Nanobody variants against a PemK/MazF family toxin

The starting design is a 112-residue nanobody modelled against a type II toxin-antitoxin system PemK/MazF family toxin from Cyanophyceae. It sits across a loop, a strand and a helix of the target. Nothing here has been assayed: structures and effects on binding are all computed predictions.

Target sequence: MYQFTILLFCQCVTPTNNNASTTVTILPITSNTSRIYPFEVLLNPEDSGLSKPSKVQAQQIRTISKQRILGDVVGYLSQELIDLVNDAMKLHLGLQ

Starting design: EVQLVESGGGLVQAGGSLRLSCVASGISLSSRSMAWYRQPPGNERDWVATIQLKATAYADSVKGRFTVSRDNAKNTLYLQMNSLEPEDTATYYCWDKKENIWGQGTLVTVSS

Numbering is sequential along each chain rather than by an antibody scheme. In the binder's CDR2, Gln52 hydrogen-bonds to the backbone of target Leu42 on the strand, while Thr50, Ala55 and Ala57 gather around that same leucine. Binder Leu53 rests against Leu81 and Leu84 of the target helix. In CDR3, Trp95 meets target Pro38, and Lys97 hydrogen-bonds to the target backbone at Pro38 and Glu40. Framework Trp47 lies against Arg35 and Ile36 of the target loop.

If the binder undergoes L53I and N100D, its complex with the target is predicted to form about as readily. Ile53 keeps target Leu84 and trades Leu81 for Glu80, while Asp100 in CDR3 settles against target Leu91, which asparagine only grazed. Contacts elsewhere are both gained and lost, perhaps cancelling out. The starting design remains the current lead.

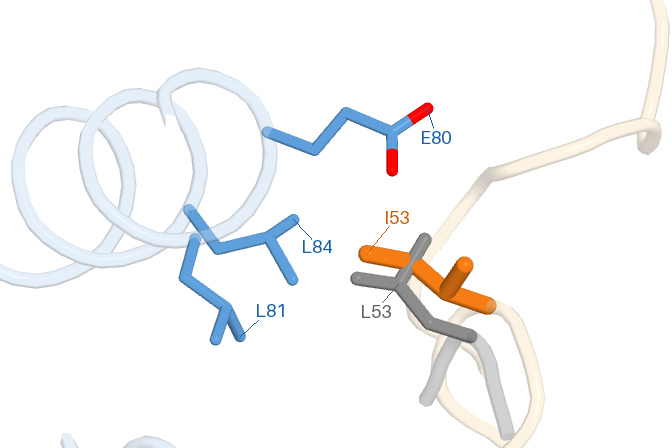
L53I beside target Glu80, Leu81 and Leu84, with the old side chain gray, the new one orange and target residues blue. Dashes in these pictures mark polar contacts in a single prediction; some don't hold up in repeat predictions, and the text doesn't count them.

Carrying S31A and Y58V, the binder is expected to bind much like the current lead. Ser31 in CDR1 only brushes target Glu80 and Leu84, as Tyr58 in CDR2 does target Ser34. Just the faint Leu84 contact survives, so the others seem to contribute little.

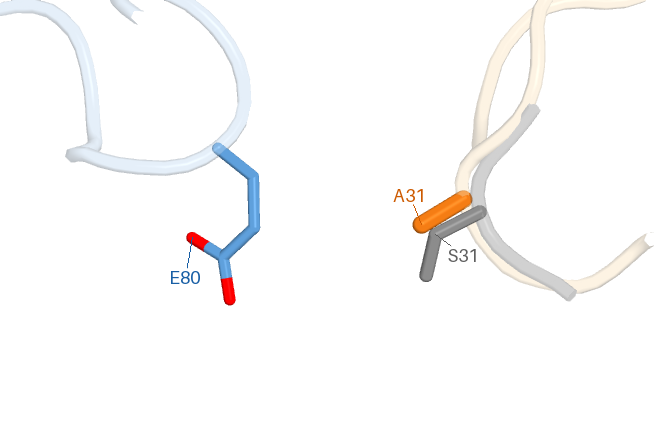
S31A beside target Glu80.

The variant combining L53E, A55V, A57S and N100K is a predicted affinity-reducing change. It cannot be placed reliably on the target, so its contacts are unknown. Glu53 would bring a charge to target Leu81 and Leu84, and larger residues at 55 and 57 might crowd target Leu42, but no mutation can be singled out.

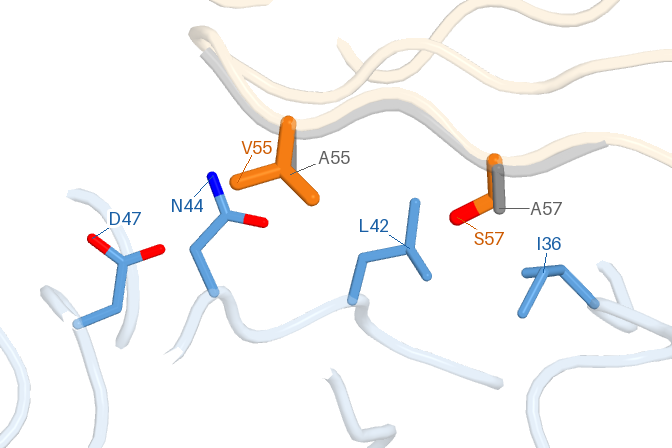
A57S and A55V laid onto the earlier design's pose, near target Ile36, Leu42, Asn44 and Asp47.

If the binder undergoes Q52W and K97W, the complex is predicted to form less readily. No dependable arrangement emerges. Both original side chains hydrogen-bond to the target backbone, and bulky tryptophans probably cannot reproduce that geometry.

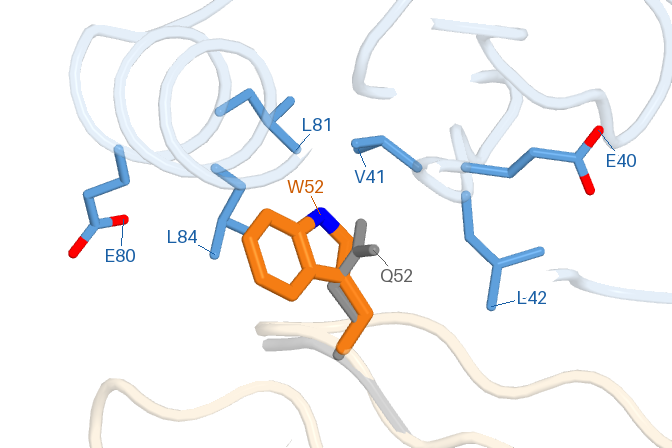
Q52W laid onto the earlier design's pose, near target Val41, Leu42 and Leu84.

Carrying N100L, the binder is expected to bind more strongly than the current lead. Asn100 hardly reaches target Leu91, whereas Leu100 sits against it. Pairing two leucines plausibly buries nonpolar surface that a polar amide covers poorly. N100L is carried forward.

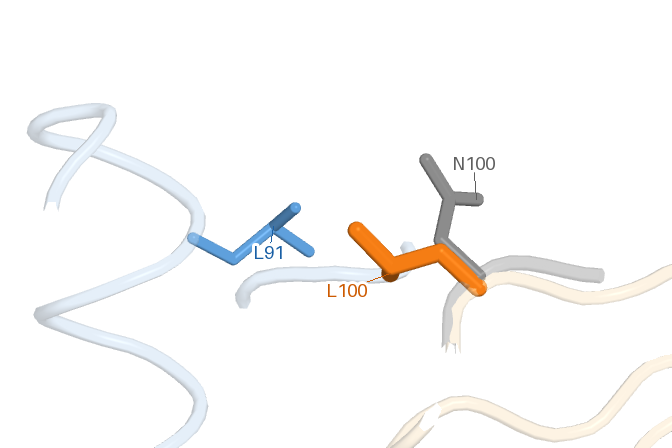
N100L beside target Leu91.

The S31T and S33N variant is computed to reduce affinity. Both CDR1 serines lie at the edge of target Leu84, with Ser31 also near Glu80, and the variant's position is uncertain. Larger side chains may fit poorly here, though such faint contacts do not explain the loss.

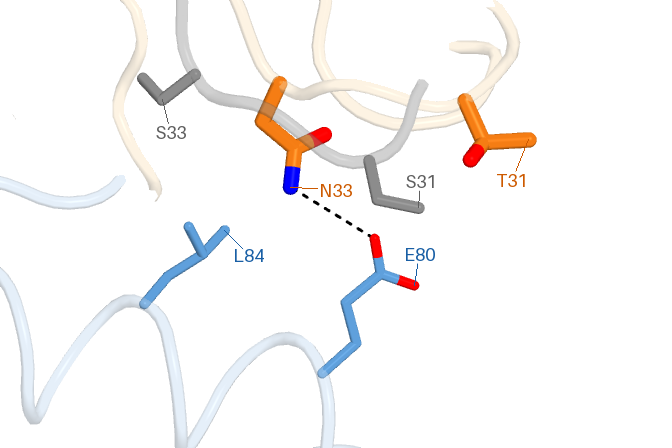
S33N and S31T near target Glu80 and Leu84.

With T50A and L53H, the complex is predicted to form far less readily. In the current lead, Thr50 only skims target Ile36, while Leu53 leans on target Glu80 and Leu81. The variant has no trustworthy placement. A more polar histidine may suit the helix poorly, although T50A could share responsibility.

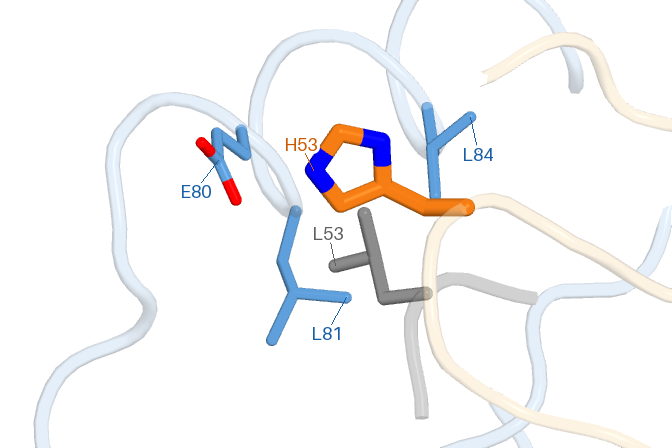
L53H beside target Glu80, Leu81 and Leu84.

Carrying L29K, L53F, K54R and K97F, the binder is modelled as a far stronger binder than the current lead. Phe53 spans target Glu80, Leu81 and now Leu84, and Phe97 exchanges lysine's backbone hydrogen bonds for contact with target Pro38. Lys29 and Arg54 make no lasting contact. Elsewhere, binder Arg32 gains a salt bridge to target Glu80, Ser33 meets target Leu84, and framework Tyr37 hydrogen-bonds to the backbone of target Ile36, while Ala55 and Ala57 release target Leu42 and Ile36, respectively. Aromatic rings covering nonpolar surface are a plausible cause, but the credit belongs to the set. All four mutations are carried forward.

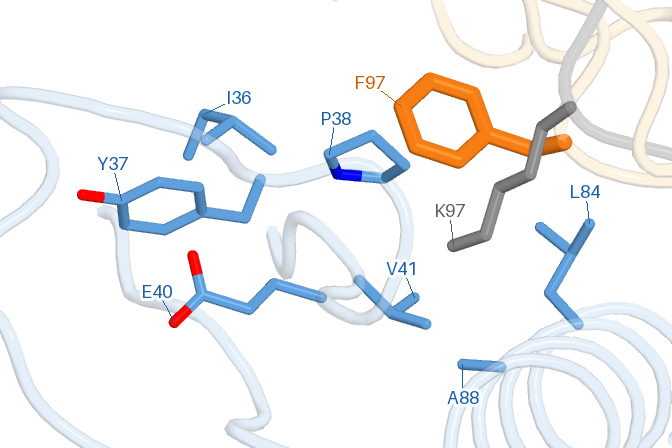
K97F among target residues including Tyr37, Pro38, Glu40 and Val41.

The A55N variant is predicted to be affinity-neutral. Ala55 only grazes target Asn44, whereas Asn55 lies against it and forms a hydrogen bond. That bond may merely replace ones both amides would make with water. The current lead keeps alanine.

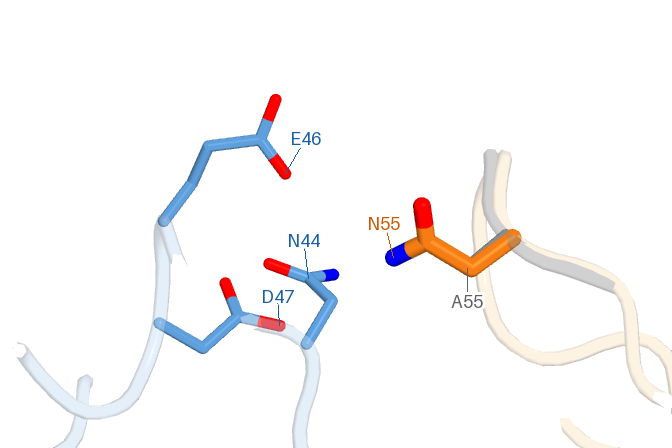
A55N near target Asn44, Glu46 and Asp47.

If the binder undergoes R32I and K98R, the complex is expected to form about as readily. Ile32 loses the salt bridge to target Glu80. In CDR3, Arg98 preserves lysine's salt bridge to target Asp87 and adds contact with Asp83 and Leu84. The effects may offset each other or both be small, and neither mutation is kept here.

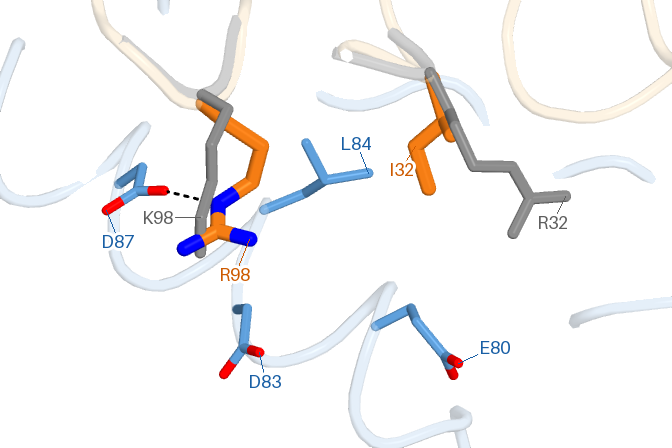
K98R and R32I with target Glu80, Asp83, Leu84 and Asp87.

Carrying R54K and L100I, the binder is predicted to be about level with the current lead. Position 54 stays clear of the target. Ile100 gives up target Asp87 but still covers Leu91, suggesting that the nonpolar contact is the one that matters.

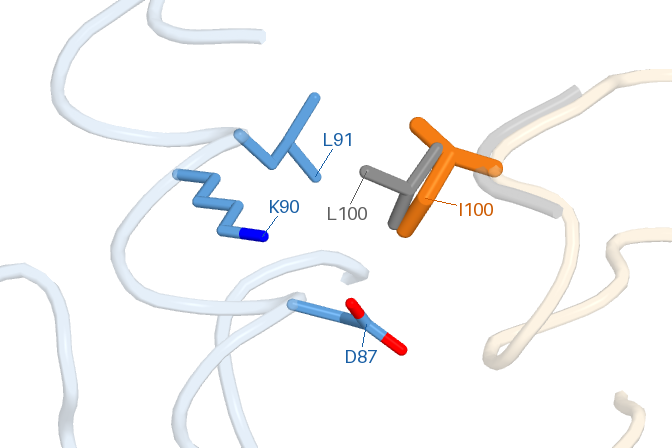
L100I near target Asp87, Lys90 and Leu91.

The R32W variant is an affinity-neutral change in the prediction. Trp32 finds no stable partner, and the salt bridge to target Glu80 disappears. That charge pair therefore looks dispensable, as salt bridges exposed to water often are.

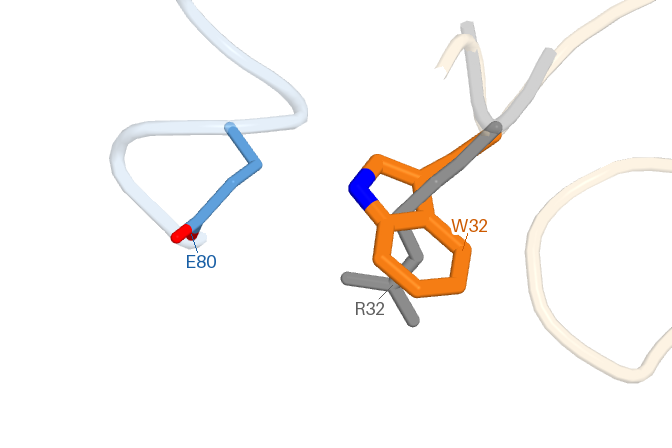
R32W beside target Glu80.

If the binder takes on T50F, F53D, F97D and L100Y, the complex is predicted to form far less readily. Its geometry is unresolved. Aspartates replace the rings that covered target Leu81, Leu84 and Pro38, probably sacrificing nonpolar contact while bringing negative charge near target Glu80 and Glu40. Added bulk at 50 and 100 may also contribute.

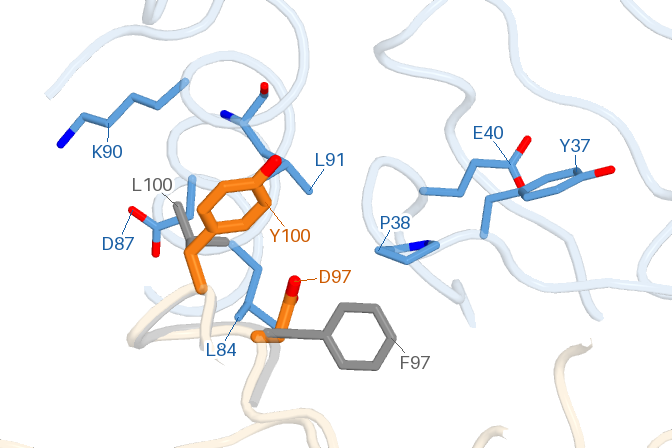
L100Y and F97D laid onto the earlier design's pose, near target Pro38, Glu40, Asp87 and Leu91.

Carrying Q52T and F97Y, the binder is expected to be far weaker than the current lead. It settles into no convincing position. Threonine may be too short to make glutamine's hydrogen bond to the backbone of target Leu42, and tyrosine's hydroxyl may fit badly near target Pro38. These possibilities cannot be separated.

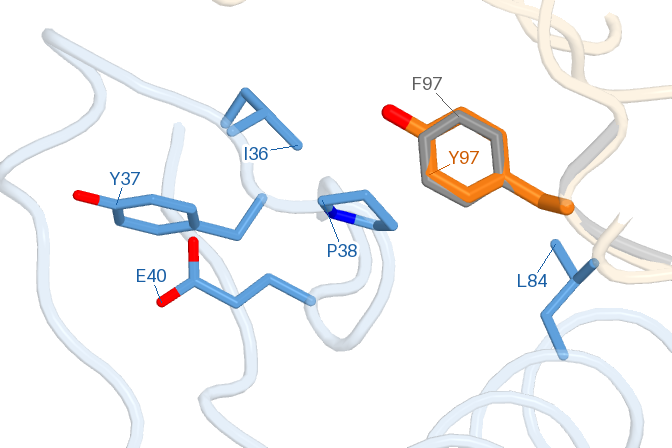
F97Y laid onto the earlier design's pose, near target Ile36, Tyr37, Pro38 and Glu40.

The R54Y variant is computed to be affinity-neutral. Neither arginine nor tyrosine holds a contact with the target, which probably explains why swapping a charge for a ring matters so little.

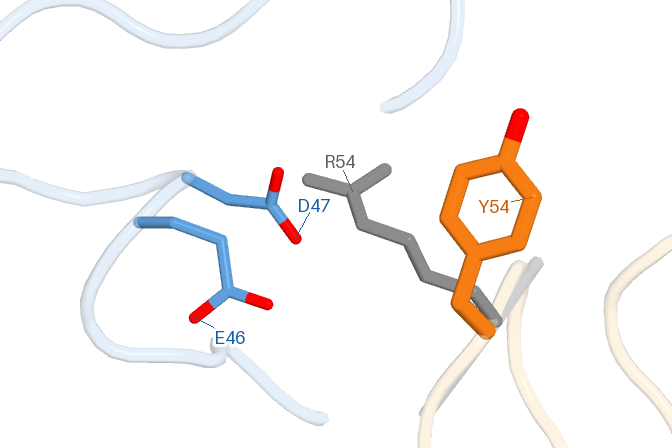
R54Y with target Glu46 and Asp47.

With R54K alone, the complex is expected to form about as readily. Lysine keeps the positive charge and likewise engages nothing consistently. Arg54 stays in the current lead.

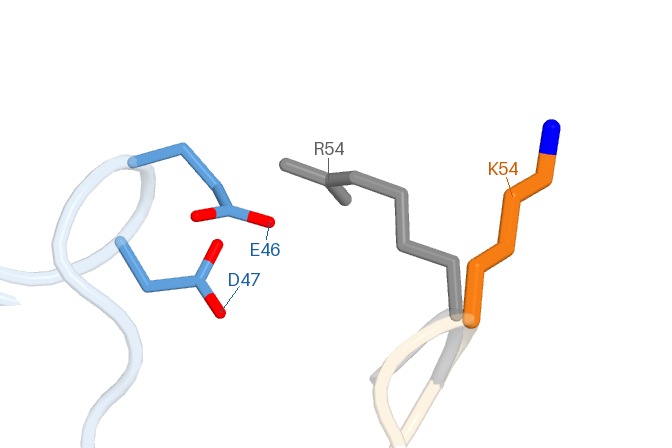
R54K with target Glu46 and Asp47.

Carrying F97Q, the binder is predicted to bind about as well as the current lead. Gln97 trades the ring's contact with target Pro38 for a hydrogen bond to the backbone of Glu40, and binder Arg32 rests more closely on target Glu80. Position 97 apparently accepts either kind of interaction. Phe97 is retained.

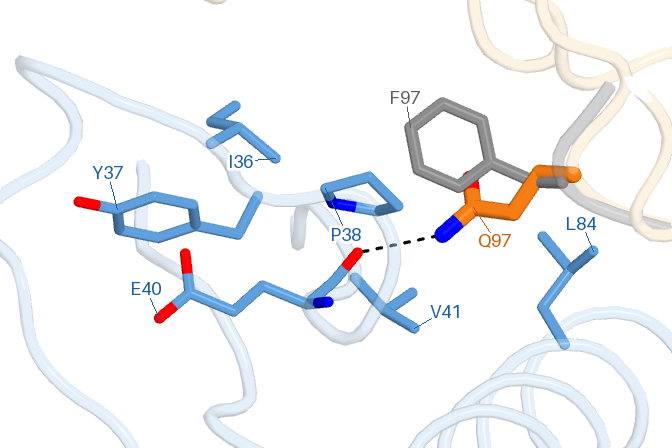
F97Q among target residues including Pro38, Glu40 and Val41.

The variant combining F53L, R54K, F97M and K98R brings a large predicted reduction in affinity. Leu53 holds only target Leu81, losing Glu80 and Leu84, and Met97 shifts from target Pro38 to Val41 and Ala88. Lys54 brushes target Asn44, and Arg98 maintains the salt bridge to target Asp87. Since R54K and K98R appeared in neutral variants, suspicion falls on the reduced helix coverage at 53, the shift at 97, or both.

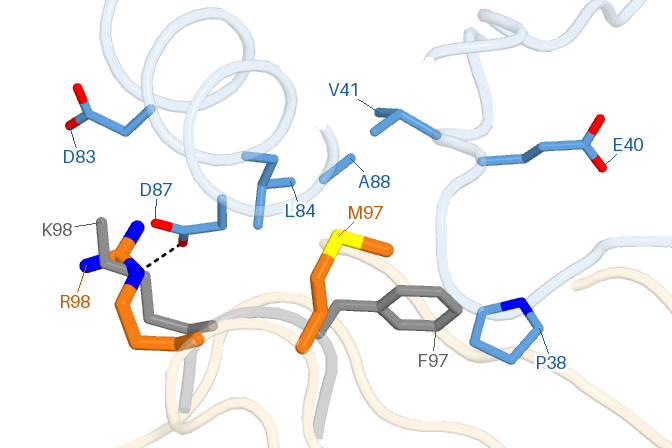
F97M and K98R near target Pro38, Val41, Asp87 and Ala88.

If the binder undergoes T50S and K98R, the complex is predicted to form more readily. Arg98 keeps the salt bridge to target Asp87 and lies along Asp83, Leu84 and Asp87. Ser50 still skims target Ile36 but no longer Leu42. Binder Gln52 adds a hydrogen bond to the backbone of target Glu40 and contact with Val41, Phe53 reaches target Asp47, and Arg32 loses its salt bridge. K98R gave no gain alongside R32I, so the smaller serine may help CDR2 settle, though neither mutation is tested alone. Both are carried forward.

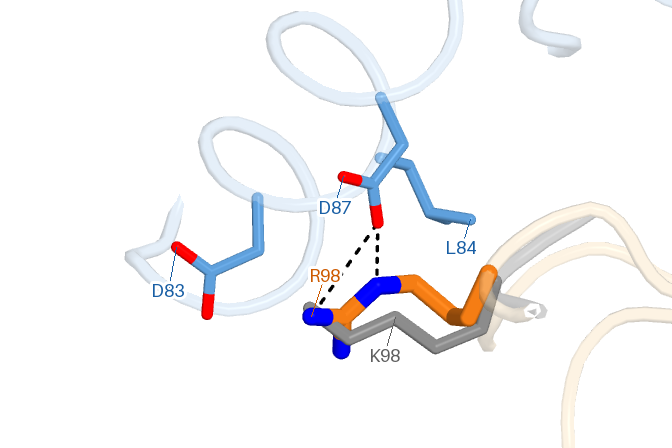
K98R beside target Asp83, Leu84 and Asp87.

This variant is the best overall and is predicted to bind far better than the starting design. It carries L29K, T50S, L53F, K54R, K97F, K98R and N100L.

Final design: EVQLVESGGGLVQAGGSLRLSCVASGISKSSRSMAWYRQPPGNERDWVASIQFRATAYADSVKGRFTVSRDNAKNTLYLQMNSLEPEDTATYYCWDFRELIWGQGTLVTVSS

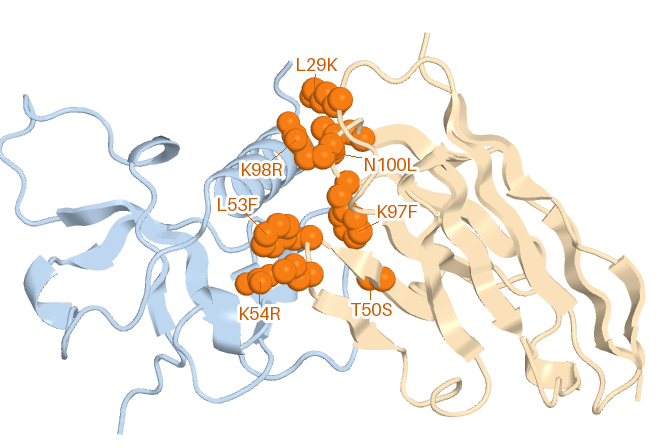
The whole final complex, with the target pale blue, the binder pale orange and side chains that differ from the start as orange spheres.

The predictions favor a binder that hydrogen-bonds to this target's backbone and covers the nonpolar surface nearby. In CDR2, that means glutamine at 52, reaching the backbone of target Glu40 and Leu42, and phenylalanine at 53 against the helix around target Leu81. Small residues suit 50, 55 and 57, with asparagine also tolerated at 55. In CDR3, they favor leucine or isoleucine at 100 against target Leu91, and a positive residue at 98 for target Asp87, best as arginine together with Ser50. Position 97 can use phenylalanine on target Pro38 or glutamine bonded to the nearby backbone. The binder's unmutated Tyr37, Trp47, Trp95 and Trp102 surround the target loop from Ser34 to Pro38, and its Asp46 pairs with target Arg35.

Binder positions 32 and 54 tolerate the substitutions tried, although in the final complex Arg54 does form a salt bridge with target Asp47 and a backbone hydrogen bond to Asn44. The cautions all come from combined mutations and are therefore less certain. The predictions disfavor replacing Gln52, putting acidic or polar residues at 53 or returning it to leucine, placing aspartate, tryptophan, tyrosine or methionine at 97, and enlarging the serines at 31 and 33 together.